# Designing a minibinder against an Arenimonas galactosyldiacylglycerol synthase

The target is a galactosyldiacylglycerol synthase from Arenimonas, and the sequence used here may be a single domain of it.

Target sequence: MFRISLKGSRTTLGDIGEADLKILVDQFEEEHSNDRDYFVNADSLQLLVEAGISPDFADMLRIALANAGAGDGDGIDIVWQRV

The site spans helices, strands and loops. It combines the target's hydrophobic Phe28, Phe39 and Leu47 with many acidic residues, including Asp37, Asp43, Glu50, Asp74 and Asp77. The binder has 78 residues and meets this surface with its first and third helices.

Starting design: NAEEENREVARAHNKIAKRFRRERKNGTASEETAEEYLNELEEIRKEAEANPDISPSILQLLESLIKIIEKALEELQQ

Predicted structure:
């Protein structure tokens, strides 16, 4: 399992499986990067949904965006860690 | 292939977004760095617009970040 949290506040959003993590990493991981943090806004969430992330992961990100009050084009920064 | 080309643009976008957002959080955002990011994004957008394999969703992703940084640049200039 992999725990997703907000980078700034360290608020835990929830846990995801390997399949969801693979999609996140494949979509946004820089070549030669060891970073485990990603910017997510409504547009990047749509890309992740199109790539096939689970409904639970999509809901987690949607709720986090709503709670952050992210305006048009703005978003959140998330991090992951193995748990 | 087309999927990999779209992912390359998404990765480049995310790299710039993370850098800019880190600078804003740390208080190190400047006109100079914001202009550098905009120049980078404009080049990516120009190439993506010329490539028929790039999806509209990717173009919207680029436009959204460009608008965010443009707004921030205006605030930095005041």

All structures and binding effects described here come from computer modelling, not from measurement.

## R7N

The binder's Arg7, in helix 1, rests against the target's Gln27. With Asn in its place, predicted affinity is essentially unchanged, and the starting design stays. Asn7 still reaches Gln27, suggesting that this contact needs neither length nor charge.

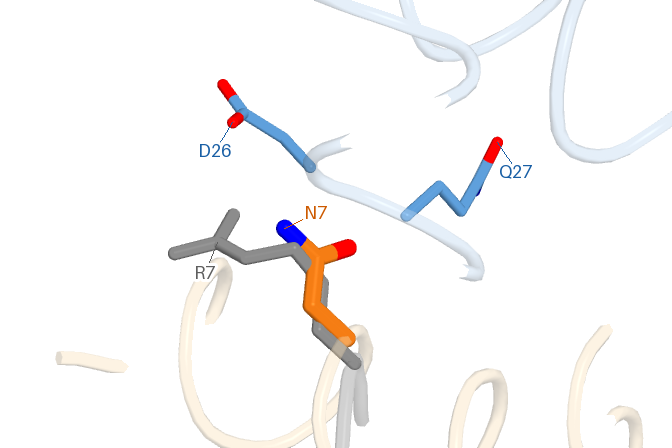
R7N near target Asp26 and Gln27, with the old side chain gray, the new one orange and target residues blue, as in all close-ups. In every panel, a dashed line is a polar contact in that particular model; the discussion ignores those that don't recur across predictions.

## N14Q

Asn14, in binder helix 1, touches the target's Phe28 and hydrogen-bonds to the backbone of its Phe39. On mutation to Gln, predicted affinity rises sharply, making this the best design so far. Gln14 keeps both interactions and also lies against target Tyr38 and Phe39. The extra methylene probably lets it fill the space among these aromatic residues while its amide still satisfies the backbone.

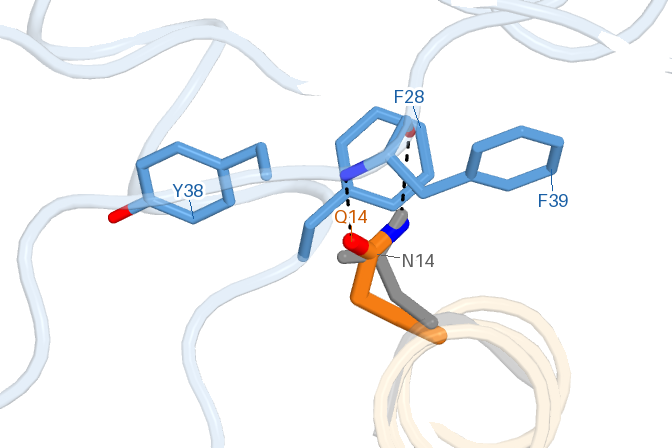
N14Q with target Phe28, Tyr38 and Phe39.

## E35I

The binder's Glu35 sits in helix 2 and has no lasting contact with the target. The Ile candidate is level with the best design so far by the score and is not kept. Ile35 also stays clear of the interface, which probably explains the indifference.

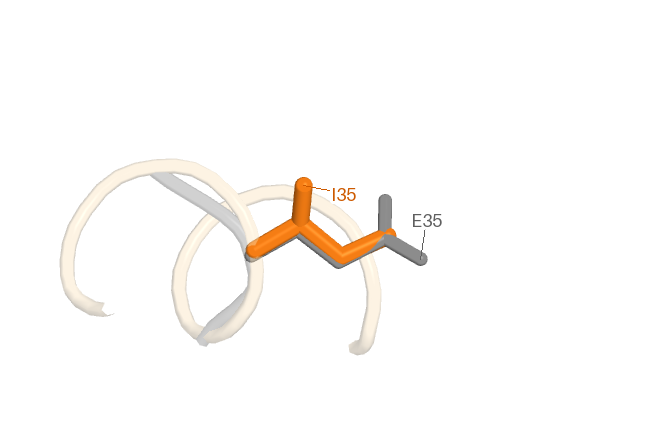
E35I, with no target residue near enough to draw.

## Q14L + K25Y

In binder helix 1, Gln14 contacts the target's Phe28, Tyr38 and Phe39, while Lys25 has no steady partner. This pair is predicted to weaken binding greatly and is discarded. The candidate cannot be placed reliably on the target, so its contacts are unknown. Leu cannot form Gln14's hydrogen bond to the Phe39 backbone, a plausible cause, but K25Y may contribute.

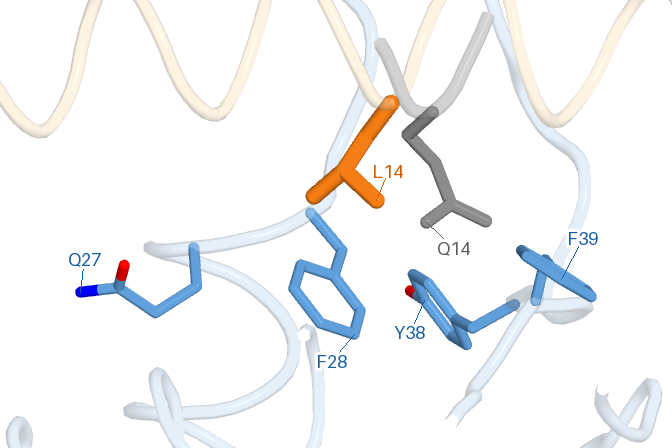
Q14L with target Gln27, Phe28, Tyr38 and Phe39.

## H13M + S57I

The binder's His13, in helix 1, touches target Phe39. Its Ser57, in helix 3, touches target Leu47 and hydrogen-bonds to Glu50. Predicted affinity holds about steady, and neither mutation is kept. Met13 loses touch with the target, while Ile57 lies against Gln46, Leu47 and Glu50 without the hydrogen bond. Gains and losses may cancel.

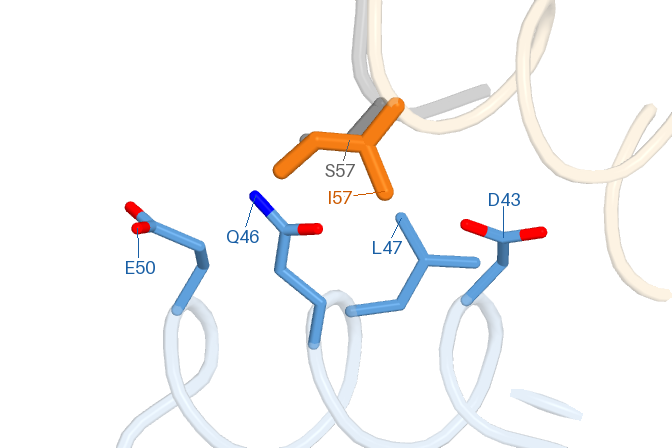
S57I with target Asp43, Gln46, Leu47 and Glu50.

## Q14F

This candidate puts a ring in place of binder Gln14, which sits among the target's aromatic residues and bonds to the Phe39 backbone. Predicted affinity is far lower, so Gln stays. Phe14 instead contacts target Gln27, Phe28, Ser44 and Leu47, and the hydrogen bond is gone. Binder Ala10 loses target Phe28, while His13 and Ala17 lose Phe39, suggesting that the bulky ring displaces helix 1.

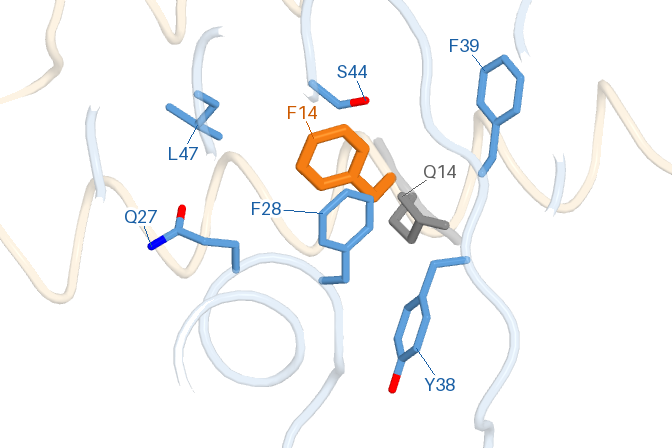
Q14F with target Gln27, Phe28, Tyr38, Phe39, Ser44 and Leu47.

## H13V + S57T

Binder His13, against target Phe39, and binder Ser57, against target Leu47 and Glu50, change together again. The pair is expected to enhance affinity and gives the new best design so far. Val13 has no steady target contact. Thr57 touches Gln46, Leu47 and Glu50 and keeps the hydrogen bond to Glu50. Elsewhere, binder Ser64 gains a hydrogen bond to target Asn41, and binder Arg22 a salt bridge to target Asp37.

Thr may combine the packing of Ile with the hydroxyl of Ser, but neither mutation is tested alone, so the gain belongs to the pair.

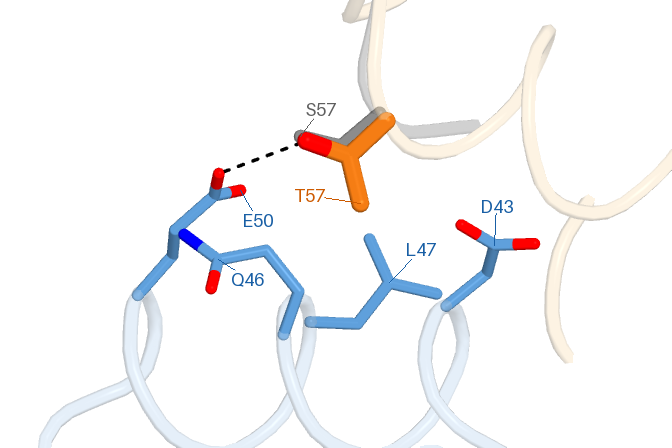
S57T with target Asp43, Gln46, Leu47 and Glu50.

## I68L

Ile68, in binder helix 3, leans on the target loop at Gly73 and Asp74. Leu makes little difference to predicted affinity and is not adopted. It retains only the Asp74 contact, so the exact shape here seems to matter little.

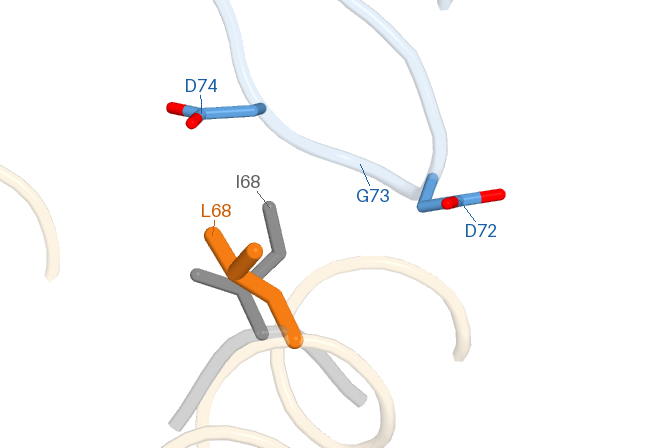
I68L with target Asp72, Gly73 and Asp74.

## K71R

Further along binder helix 3, Lys71 makes no consistent target contact. Predicted affinity is about the same with Arg, and Lys stays. Arg71 does reach target Asp72, forming a salt bridge and a backbone hydrogen bond. At this edge of the site, competition from water may offset their value.

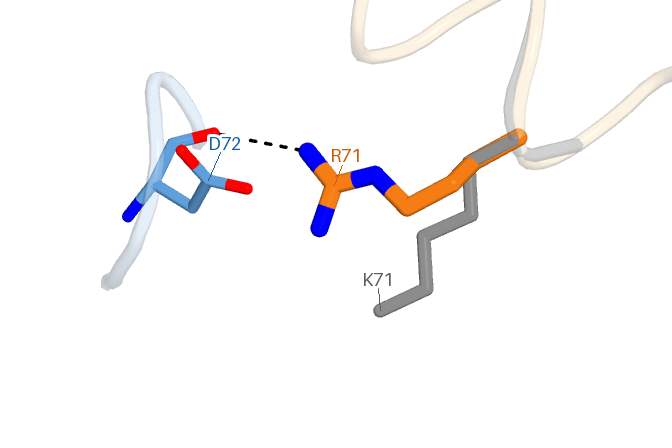
K71R with target Asp72.

## R7Q + K67R

Binder Arg7 now only grazes target Asp26 and Gln27, and Lys67, in helix 3, has no steady partner. The candidate roughly ties by the score and is set aside. Gln7 grazes the same residues and Arg67 merely brushes target Asp72 and Gly73, so both positions appear peripheral.

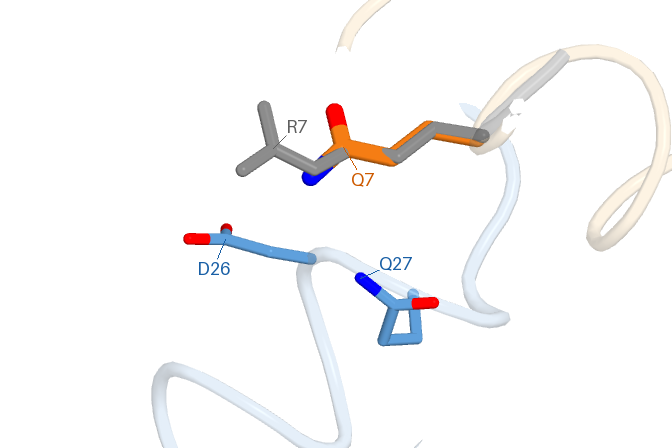
R7Q with target Asp26 and Gln27.

## R11Q

Arg11, in binder helix 1, hydrogen-bonds to the backbone of target Asp26 and Glu29 and lies along Phe28 and Glu29. Gln leaves predicted affinity much as it was and is not carried forward. It preserves these interactions and also touches target Glu30, suggesting that hydrogen bonding can serve here without a positive charge.

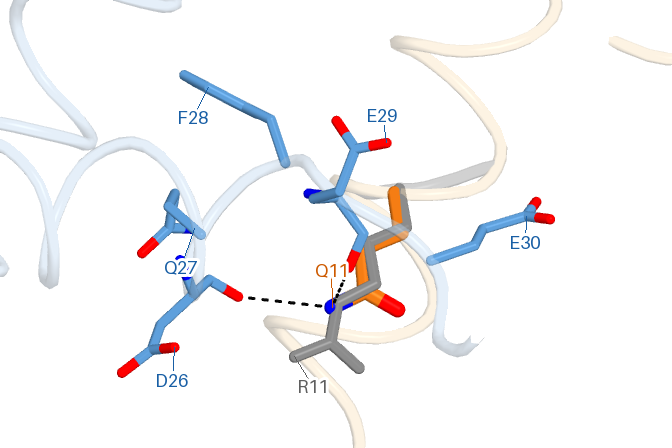
R11Q with target Asp26, Gln27, Phe28, Glu29 and Glu30.

## A17K + R22L

In binder helix 1, Ala17 rests on target Phe39, while Arg22 forms salt bridges with target Asp35 and Asp37 and sits near the like-charged Lys7. Predicted affinity falls steeply, and both mutations are dropped. No dependable bound arrangement emerges. Lys17 may crowd Phe39 and Leu22 cannot form salt bridges, but their effects cannot be separated.

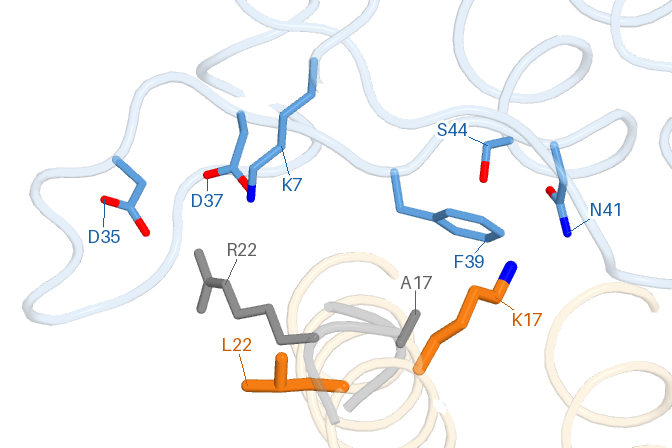
A17K + R22L with target Lys7, Asp35, Asp37, Phe39, Asn41 and Ser44.

## A17E

Here binder Ala17, against target Phe39, changes alone. Glu is expected to reduce affinity greatly, so Ala remains. Glu17 still touches Phe39, but binder Arg21 loses its hydrogen bond to the target's Gly75 backbone and its packing against Asp77. Binder Ser64 also loses target Asn41. Since the Lys candidate fares badly too, limited room for a long, charged side chain is a likelier explanation than the sign of the charge.

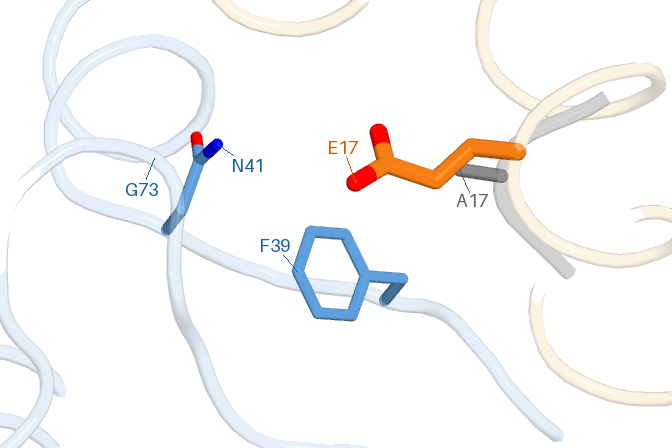
A17E with target Phe39, Asn41 and Gly73.

## Q14R

In the best design so far, binder Gln14 touches target Phe28 and Phe39 and bonds to the Phe39 backbone. The Arg candidate is far inferior by the score and is discarded. Arg14 bonds to the target's Gln27 backbone instead, and binder Ala10 and Arg11 both lose target Phe28. Arg is probably too long to hold the geometry that Gln provides.

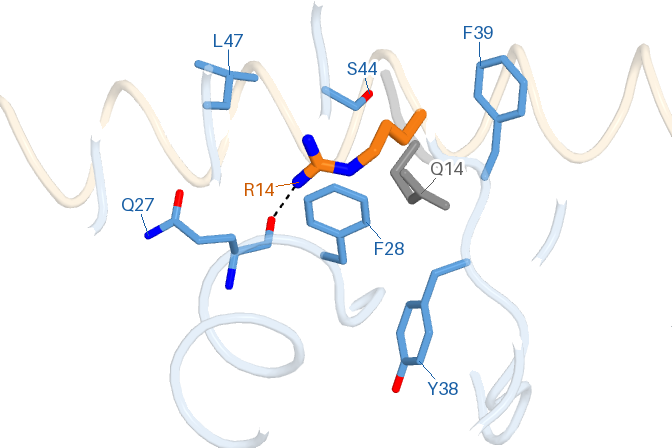
Q14R with target Gln27, Phe28, Tyr38, Phe39, Ser44 and Leu47.

## A10L

Ala10, in binder helix 1, sits against target Phe28. Predicted affinity is lower with Leu, which is not kept. Leu10 adds contacts with target Gln27 and Leu47, yet binder Arg22 loses its salt bridge to Asp37 and binder Ser64 leaves Gly73. Those losses also occur with I68L at no evident cost, so the contacts do not settle the cause. Crowding is one possibility.

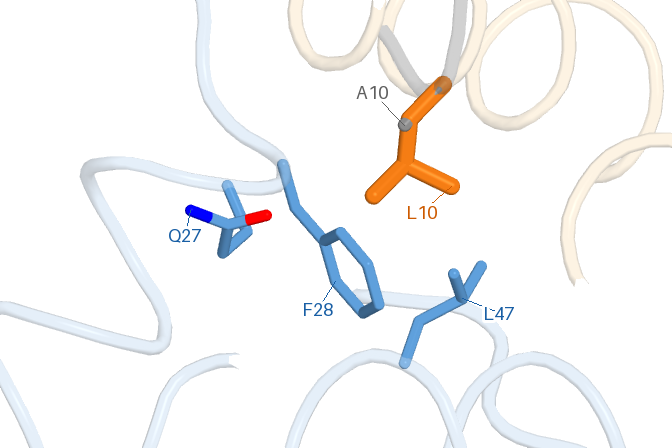
A10L with target Gln27, Phe28 and Leu47.

## L61Q

Leu61, in binder helix 3, covers target Asp43 and Ser44. Gln is predicted to weaken binding, and Leu stays. Gln61 keeps only Asp43, while binder Ser64 loses target Asn41 and Gly73 and binder Arg21 loses its bond to Gly75. Although Leu61's partners are polar, its nonpolar bulk probably helps seat the helix.

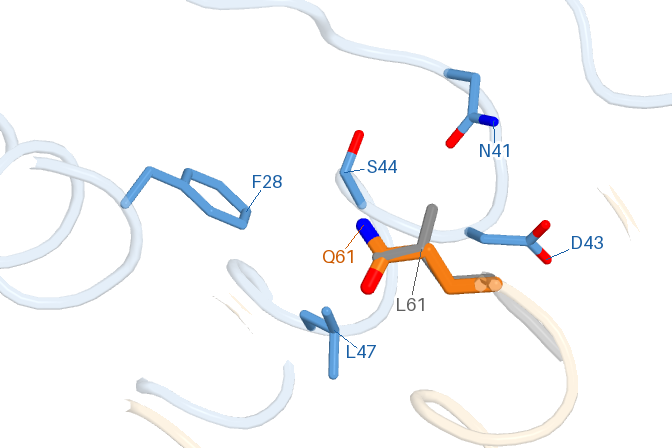
L61Q with target Phe28, Asn41, Asp43, Ser44 and Leu47.

## N1S

Asn1, in the binder's N-terminal loop, lies away from the target. Predicted affinity hardly moves with Ser, and the mutation is left out. Ser1 likewise finds no steady partner.

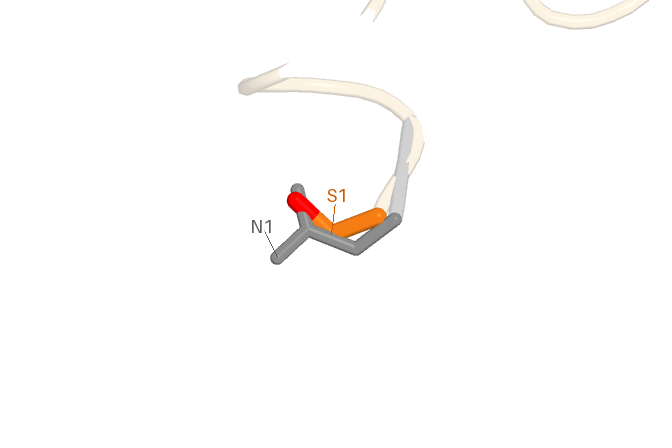
N1S, with no target residue in drawing range.

## E36S + Q60A

Binder Glu36, in helix 2, has no stable target contact, and Gln60, in helix 3, just skims target Asp43. The candidate is comparable by the score and is not adopted. Ser36 remains off the interface and Ala60 still skims Asp43, so neither original side chain seems to contribute much.

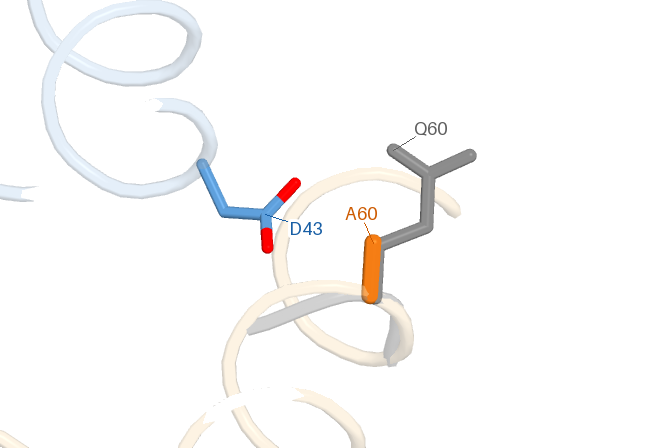
Q60A with target Asp43.

## The final design

The best design overall carries H13V + N14Q + S57T. Its predicted affinity is far higher than that of the starting design, and its interface is modelled with confidence.

Final sequence: NAEEENREVARAVQKIAKRFRRERKNGTASEETAEEYLNELEEIRKEAEANPDISPTILQLLESLIKIIEKALEELQQ

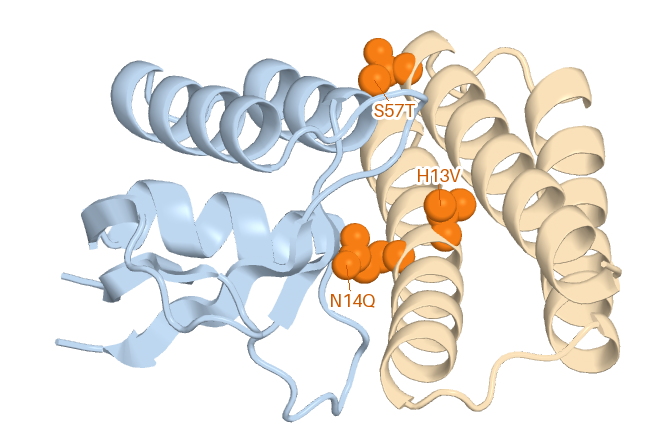
The final complex, with the target pale blue, the binder pale orange and the side chains that differ from the start as orange spheres.

## What this target wants from a binder

The predictions favor a helix laid closely over the target's Phe28 and Phe39. Binder position 14 gives the clearest gain, with Gln packing against both residues and hydrogen-bonding to the Phe39 backbone. Asn appears too short to pack as well, while Phe, Arg and the Leu-containing pair fare far worse. On either side, binder positions 10 and 17 do best as Ala among the residues tried.

Around this core, binder position 11 accepts Arg or Gln to bond with the target backbone. Binder Lys18 and Arg22 pair with target Asp35 and Asp37, and binder Arg21 with Asp74 and Asp77, although none is tested alone. On helix 3, the predictions favor Leu at position 61 and, together with Val13, Thr at position 57, which offers both packing and a hydroxyl for target Glu50.

The changes tried at binder positions 1, 7, 35, 36, 60, 67, 68 and 71 are about neutral, even one that adds a salt bridge. The predictions argue against enlarging Ala10 or Ala17, making position 61 polar, or giving up the hydrogen bond from position 14 to the target's Phe39 backbone.